The target is an actinomycete pyridoxamine 5'-phosphate oxidase N-terminal domain-containing protein: MTAAPRPRGQRVQDARRRLDEDVDAWVATADRAGTPHLVPLSFLWDGETLLISTAAGNPTARNLRAGGRVRLTIGPTRDVVLIEGSAVVADRITDEVADAFATKTGFDPREQRDYPYFRIRPALIQAWREVNEIAGRDLMVGGEWLT

The starting design is a 67-residue helical minibinder: GETKAEVIERSLEQAREIAKGKSREEYDAIIRKQERAIINAAPDAPTPADLAETLDRQVEVLAKEAS

Here is the predicted structure of the unmutated complex.
Amino acid sequence: MTAAPRPRGQRVQDARRRLDEDVDAWVATADRAGTPHLVPLSFLWDGETLLISTAAGNPTARNLRAGGRVRLTIGPTRDVVLIEGSAVVADRITDEVADAFATKTGFDPREQRDYPYFRIRPALIQAWREVNEIAGRDLMVGGEWLT
Amino acid sequence: GETKAEVIERSLEQAREIAKGKSREEYDAIIRKQERAIINAAPDAPTPADLAETLDRQVEVLAKEAS
């Protein structure tokens, strides 16, 4: 017997908790030909955006510089948080932000050679567990949280 | 860019340098940090076997330096 669907307010609270507490997300990008790429990356959530970092030569970094479109998932496939957004290179990361990233993730891009940060701004956020949560799964549309 | 194998080898070399003269607790922290570095650096997702092999080689480095 499947639990009753969570109301949107609870799903928003649960999704924000994952964004604060989960360390890794699966990050999907594509090149201009539409060839998909999918890798796990560690991230920092600041309440509005996600910060990630990887080697500049990796397909993820090249895809984000070329197009900036991204999708992410956080959590298991039966407790989904799905995010669609856009990424830009995050210039001028302060030491405070870089320290927060390293503390949360256990990974410090400053110790590596040529690891840009990317800032991802969500436009769409959806969350659902079982099929009875497909209806009502939108939590953010057009960059705005639904109430 | 680096291949997955190159990322793993570089991470092992970094761990060897950092681990010199460290306690077991400090060594465990170094291992966890290197696992995080491999995940975020590799061009393709690392497998559980890739991560296990890295840990086994880090344990060898620590045991060798303790002797």
């Amino acid at each position: 017997m499947t639990a009753a669907p969570r109301p949107r307010g609870q799903r928003v609270q649960d999704a924000r908790r994952r964004l604060d507490e989960d360390v890794d997300a699966w990050v999907a990008t594509a090149d201009r030909a539409g060839t998909p790429h999918l890798v796990p990356l560690s991230f920092l959530w600041d309440g509005e955006t996600l910060l990630i970092s990887t080697a500049a030569g990796n397909p993820t970094a090249r895809n984000l510089r070329a197009g900036g479109r991204v999708r992410l998932t956080i959590g298991p496939t039966r407790d989904v948080v799905l995010i669609e957004g856009s990424a830009v290179v995050a210039d001028r990361i302060t030491d405070e932000v870089a320290d927060a990233f390293a503390t949360k993730t256990g990974f410090d891009p400053r110790e590596q050679r040529d690891y840009p940060y990317f800032r991802i701004r969500p436009a769409l956020i959806q969350a659902w567990r079982e099929v009875n949560e497909i209806a009502g799964r939108d939590l953010m549309v057009g960059g705005e949280w639904l109430t | 860019g680096e291949t997955k194998a190159e990322v793993i080898e570089r991470s092992l070399e970094q761990a060897r340098e950092i681990a010199k003269g460290k306690s077991r607790e400090e060594y465990d922290a170094i291992i966890r940090k290197q696992e995080r570095a491999i995940i975020n650096a590799a061009p393709d997702a690392p497998t559980p076997a890739d991560l296990a092999e890295t840990l086994d080689r880090q344990v060898e480095v620590l045991a060798k330096e303790a002797s």

The target site combines nonpolar side chains, such as Pro40, Leu41 and Phe107, with polar groups from Ser42 and Asn58 and the acids Asp24 and Glu111. The starting binder meets it mainly through helix 2 and the following loop. All structures and binding effects here are computed, not measured. Each step makes one or two swaps in the template, meaning the best design so far.

## Step 1: Position 36

The swap p.Arg36Trp, in helix 2, ranks far lower than the starting template. Binder Arg36 forms a salt bridge with target Asp24, hydrogen-bonds to Ser42 and the Thr105 backbone, and rests against Gly106 and Phe107. The variant cannot be placed reliably, probably because a neutral indole cannot reproduce the charged, branching network of a guanidinium group.

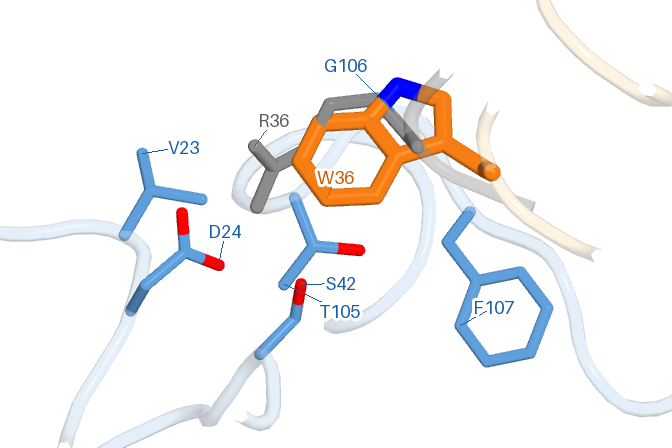
The p.Arg36Trp swap, with the old side chain gray, the new one orange and target residues, including Asp24, Ser42 and Phe107, blue. Only one of the repeated predictions is pictured each time, with dashes for its possible hydrogen bonds; a bond that most other predictions lack is treated as absent in the text.

## Step 2: Positions 43 and 44

Together, the loop swaps p.Pro43Leu and p.Asp44Arg are predicted to impair binding severely. In the template, the Pro43 backbone hydrogen-bonds to target His37, while binder Asp44 only grazes target His37 and Val39. No dependable complex emerges. Either the loss of proline's rigidity or the bulky charge reversal could be responsible.

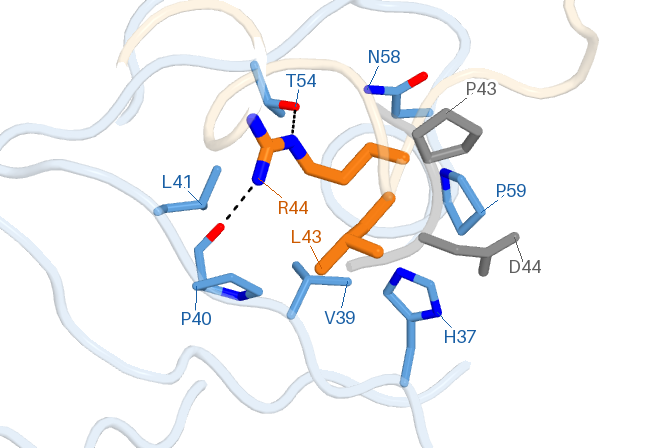
The p.Pro43Leu and p.Asp44Arg swaps beside target His37, Val39 and Asn58.

## Step 3: Positions 2 and 33

Combining p.Glu2Trp with p.Lys33Leu underperforms in silico. Glu2, near the binder's N-terminus, merely brushes target Asn58 and Tyr115, whereas Lys33 in helix 2 makes a salt bridge with target Glu111. The variant's placement is uncertain, and this pair alone cannot separate the two effects.

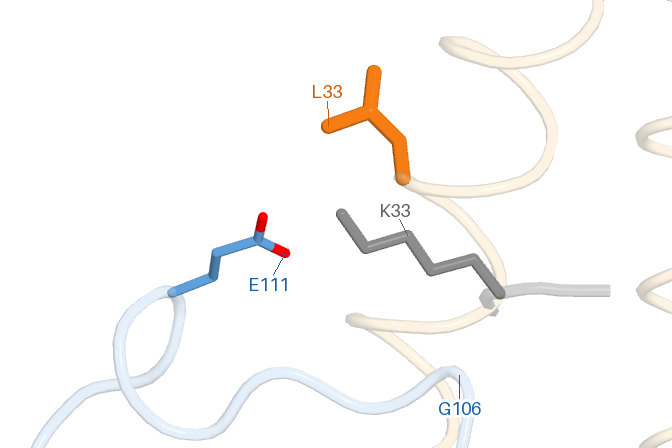
The p.Lys33Leu swap near target Gly106 and Glu111, overlaid on the template's pose.

## Step 4: Position 33

For p.Lys33Leu alone, the predicted effect is strongly negative. Leucine cannot pair with the charge of target Glu111, which plausibly explains why no convincing arrangement is found. The milder drop in step 3 hints that binder Trp2 compensates somewhat, though no contact shows how.

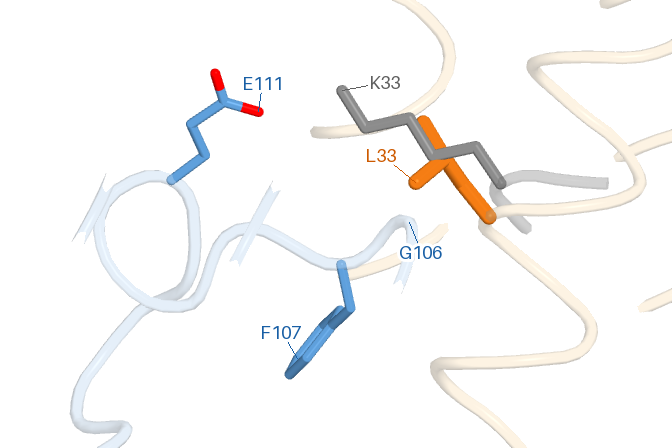
The p.Lys33Leu swap with target Gly106, Phe107 and Glu111.

## Step 5: Position 45

The loop swap p.Ala45Met ranks far higher and becomes the template. Alanine lies against target Trp26 and Pro40; methionine instead reaches Tyr115, and the binder shifts. Binder Pro43 now meets target Val39 and Pro40, and binder Asp44 gains a hydrogen bond to target His37, while the binder's Arg10 and Asn40 give up contacts. The benefit may come from this reseating as much as from the longer nonpolar side chain itself.

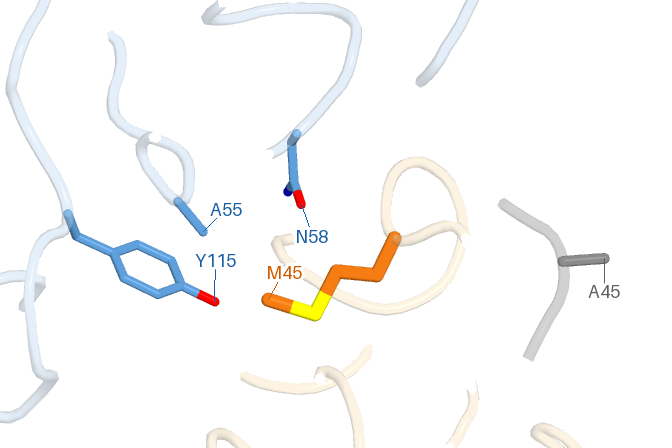
The p.Ala45Met swap near target Ala55, Asn58 and Tyr115, with the old binder overlaid on the new pose.

## Step 6: Position 40

With p.Asn40Tyr in helix 2, the design falls far below the template. Binder Asn40 hydrogen-bonds to both the side chain and backbone of target Ser42 and sits against Phe107. Tyrosine yields no trustworthy pose, suggesting that its ring is too large for a spot suited to a compact amide.

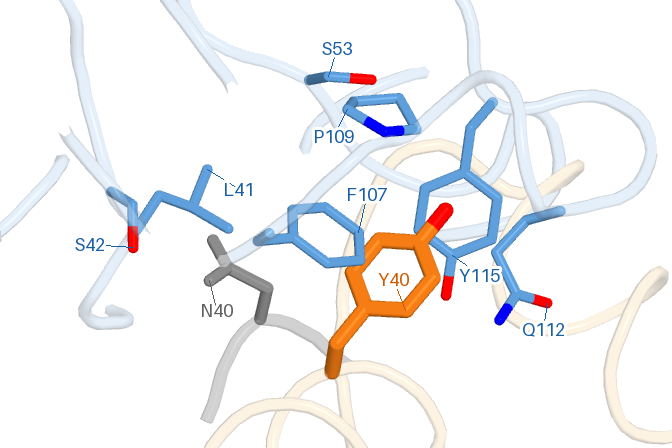
The p.Asn40Tyr swap among target Leu41, Ser42 and Phe107, overlaid on the template's pose.

## Step 7: Positions 37 and 45

Pairing p.Ala37Val with p.Met45Ala leaves the ranking essentially unchanged, so the template stays. The binder shifts, and its restored Ala45 returns to target Trp26 and Pro40 as the loop contacts gained in step 5 disappear. In helix 2, Val37 keeps alanine's contact with target Phe107 and adds Gln112.

This variant is simply the starting design plus Val37, yet it matches a much stronger template. Valine therefore appears useful in itself, perhaps by filling more space.

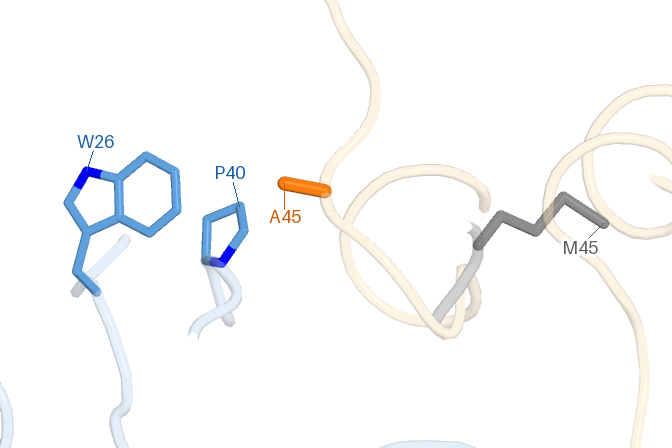
The p.Met45Ala swap beside target Trp26 and Pro40, with the old binder overlaid on the new pose.

## Step 8: Position 39

In helix 2, p.Ile39Phe is predicted to improve binding and is carried forward. Isoleucine scarcely reaches target Pro40, whereas phenylalanine lies against Asp24, Pro40 and Leu41. The broad ring seems to cover this patch well enough to outweigh a lost contact between binder Pro43 and target Val39.

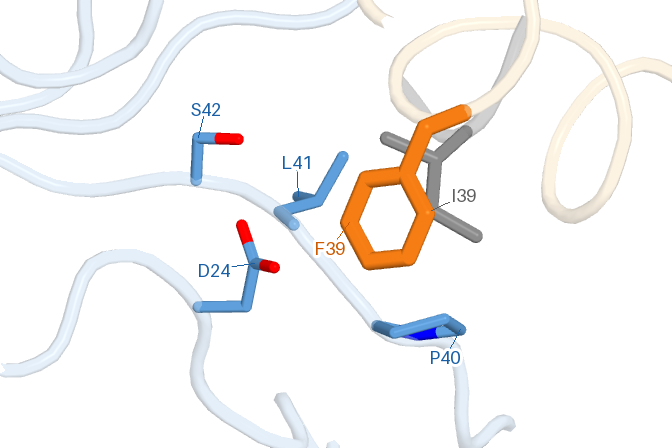
The p.Ile39Phe swap with target Asp24, Pro40, Leu41 and Ser42.

## Step 9: Position 44

The loop swap p.Asp44Val has a large negative predicted effect. In the current template, aspartate hydrogen-bonds to target His37, Thr54 and Thr60. Valine preserves the packing against target Val39 and Asn58 but makes none of those bonds, which is the likely cost. The salt bridge from binder Lys33 to target Glu111 also disappears.

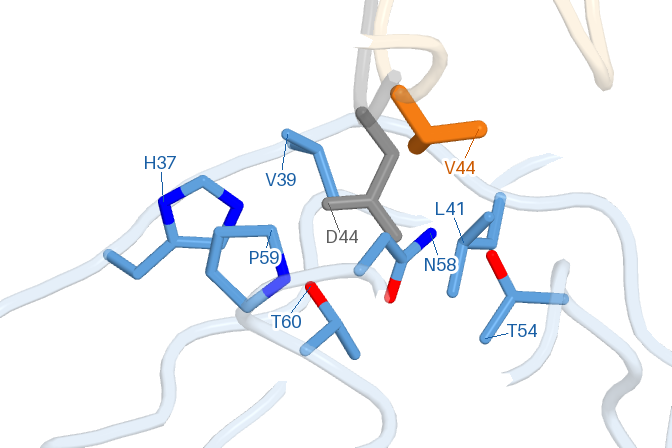
The p.Asp44Val swap among target His37, Val39, Thr54, Asn58 and Thr60.

## Step 10: Position 36

The variant p.Arg36His underperforms heavily in silico. Arginine's links to target Asp24, Ser42 and Thr105 give way to an unresolved interface. Histidine is shorter and mostly neutral, so this result, like that for tryptophan, suggests a need for both reach and positive charge.

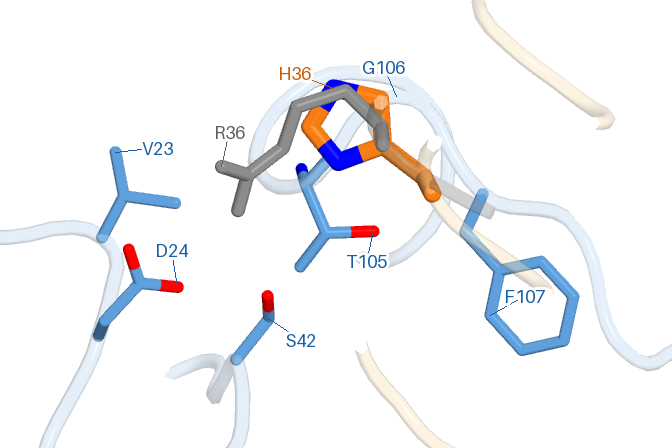
The p.Arg36His swap near target Asp24, Ser42 and Thr105.

## Step 11: Positions 39 and 45

Introducing p.Phe39Lys and p.Met45Glu sends the ranking sharply lower. In the template, Phe39 covers the patch around target Pro40, and binder Met45 now leans on target Asn58. The variant has no reliable pose. Burying charges at packing positions is probably costly, though neither swap can be singled out.

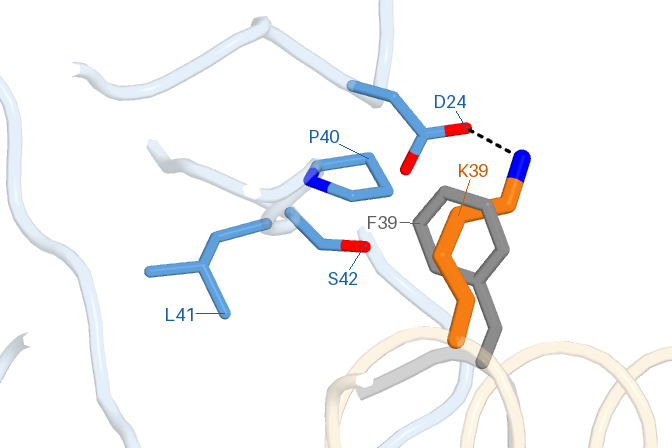
The p.Phe39Lys swap beside target Asp24, Pro40 and Leu41.

## Step 12: Positions 39 and 44

The combination of p.Phe39Arg and p.Asp44His is predicted to impair binding greatly. It removes both the ring against target Pro40 and Leu41 and the carboxylate bonded to target His37, Thr54 and Thr60. Either loss might suffice, and the modelled complex is too uncertain to reveal replacement contacts.

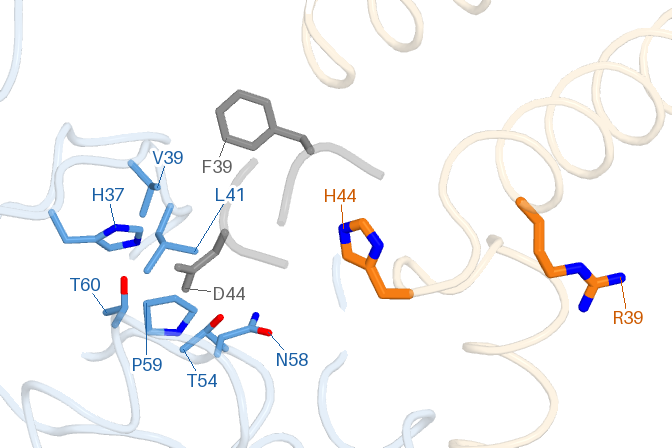
The p.Phe39Arg and p.Asp44His swaps, overlaid on the template's pose, with target His37, Thr54 and Thr60.

## Step 13: Positions 53 and 58

In helix 3, p.Glu53Ala with p.Gln58Leu ranks lower. Alanine loses glutamate's salt bridge to target Arg113. Leucine still touches target Glu111 but lacks glutamine's hydrogen bonds to Glu111 and Gln112. This stretch of the target appears to prefer polar partners at one or both positions.

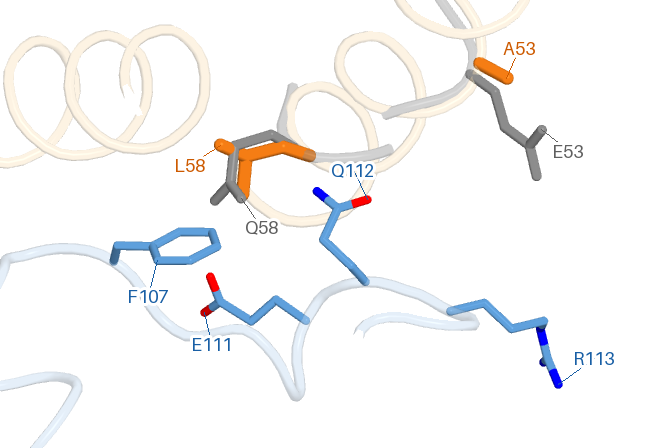
The p.Glu53Ala and p.Gln58Leu swaps with target Glu111, Gln112 and Arg113.

## Step 14: Position 46

For the loop swap p.Pro46Ile, the predicted effect is strongly negative. Proline rests against target Pro59, while isoleucine finds no lasting partner. Binder Thr54 also loses its backbone hydrogen bond to target Gln112. Proline's constrained backbone may help shape the loop leading into helix 3.

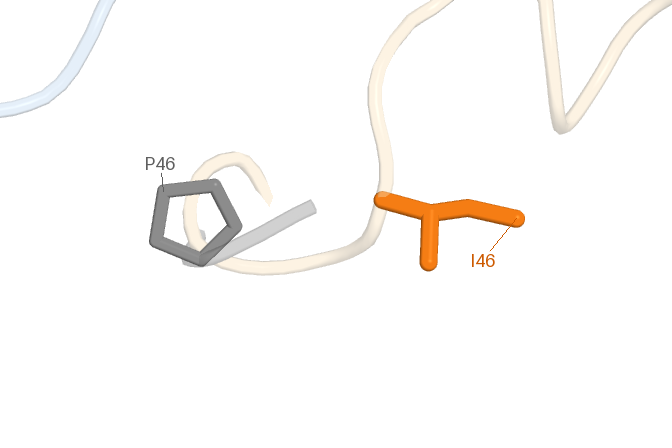
The p.Pro46Ile swap, with the old binder overlaid on the new pose and no target residue close enough to draw.

## Step 15: Position 61

The helix 3 swap p.Val61Ala is roughly neutral in silico, and the template is retained. Both side chains touch target Glu111, so valine's extra methyl groups apparently contribute little.

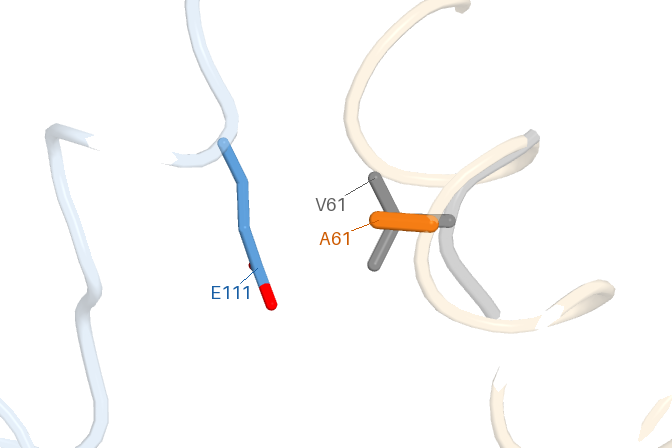
The p.Val61Ala swap next to target Glu111.

## Step 16: Position 53

The swap p.Glu53Met underperforms the template in silico. Methionine is similar to glutamate in length but uncharged, and no stable contact replaces the salt bridge to target Arg113. Together with step 13, this suggests that the charge matters.

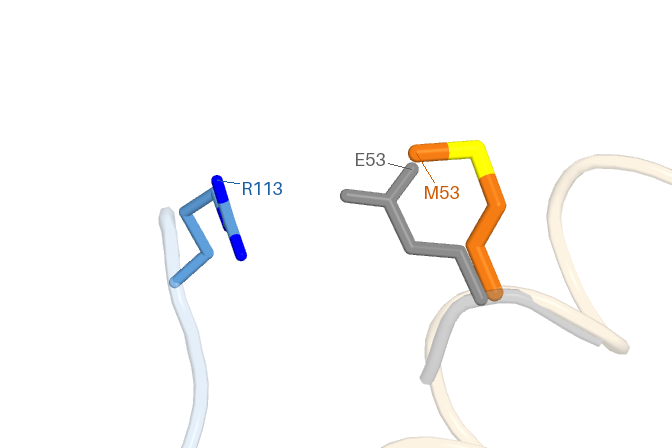
The p.Glu53Met swap next to target Arg113.

## Step 17: Positions 37 and 61

Together, p.Ala37Val and p.Val61Phe outperform the template in silico, and both are kept. Binder Val37 again touches target Gln112 as well as Phe107, while binder Phe61 maintains the contact with target Glu111. The binder's Asn40 and Ala41 gain backbone hydrogen bonds to target Thr54 and Asn58, respectively, and Ala41 meets target Tyr115. Step 7 makes valine a plausible contributor, but neither swap is isolated in this template.

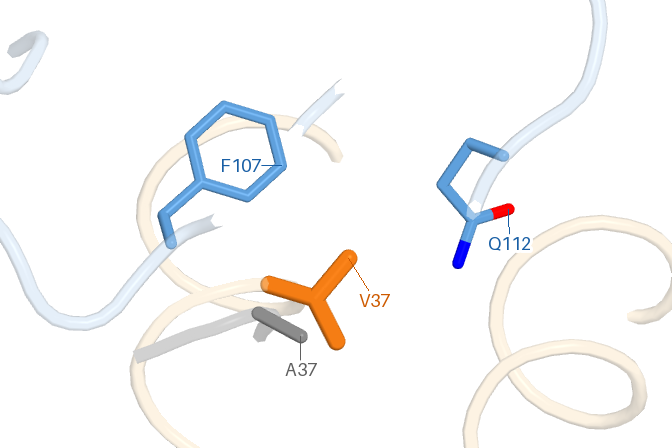
The p.Ala37Val swap with target Phe107 and Gln112.

## Step 18: Position 39

The reversal p.Phe39Ile is predicted to impair binding, so phenylalanine stays. Isoleucine only skims target Asp24 and Pro40 and no longer reaches Leu41. The binder's Val37 and Ala41 also lose their new contacts. As in step 8, the larger ring appears to seat helix 2 more fully.

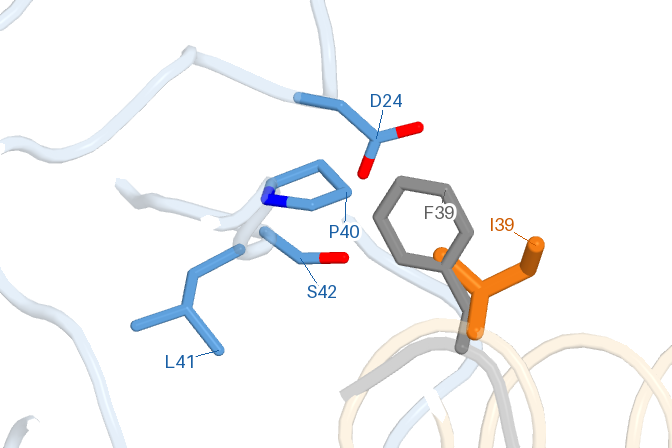
The p.Phe39Ile swap beside target Asp24, Pro40 and Leu41.

## What the target asks of a binder

The best design comes from step 17 and ranks far above the start. It carries p.Ala37Val, p.Ile39Phe, p.Ala45Met and p.Val61Phe.

Its sequence is: GETKAEVIERSLEQAREIAKGKSREEYDAIIRKQERVIFNAAPDMPTPADLAETLDRQVEFLAKEAS

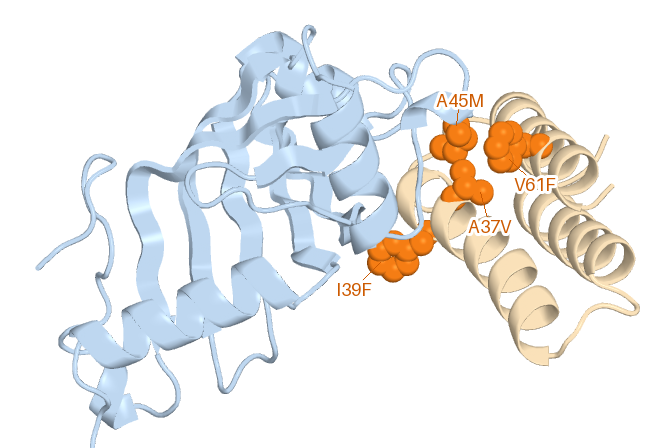
The final complex, with the target pale blue, the binder pale orange and side chains that differ from the start as orange spheres.

The predictions favor a binder whose helix 2 combines specific polar contacts with close packing. Its Lys33 pairs with target Glu111, its Arg36 with target Asp24, and its compact Asn40 with target Ser42. Among these, valine at position 37 fits against target Phe107 and Gln112, and phenylalanine at 39 covers target Pro40 and Leu41.

In the binder's loop, they favor a hydrogen-bonding aspartate at 44, methionine at 45 and proline at 46. Methionine's partner varies, ending as target Ala55, so its value may lie in positioning the loop. In helix 3, an acid at 53 suits target Arg113, while the separate contributions of binder Gln58 and Phe61 remain uncertain.

The swaps to avoid, on these predictions, are those that remove the salt bridges, strip position 44 of its hydrogen bonds, or put aromatic rings at 36 or 40. Charges at 39 and 45 also look unfavorable, although they appear only in paired swaps. The computed gains come from enlarging nonpolar side chains while leaving the polar anchors in place.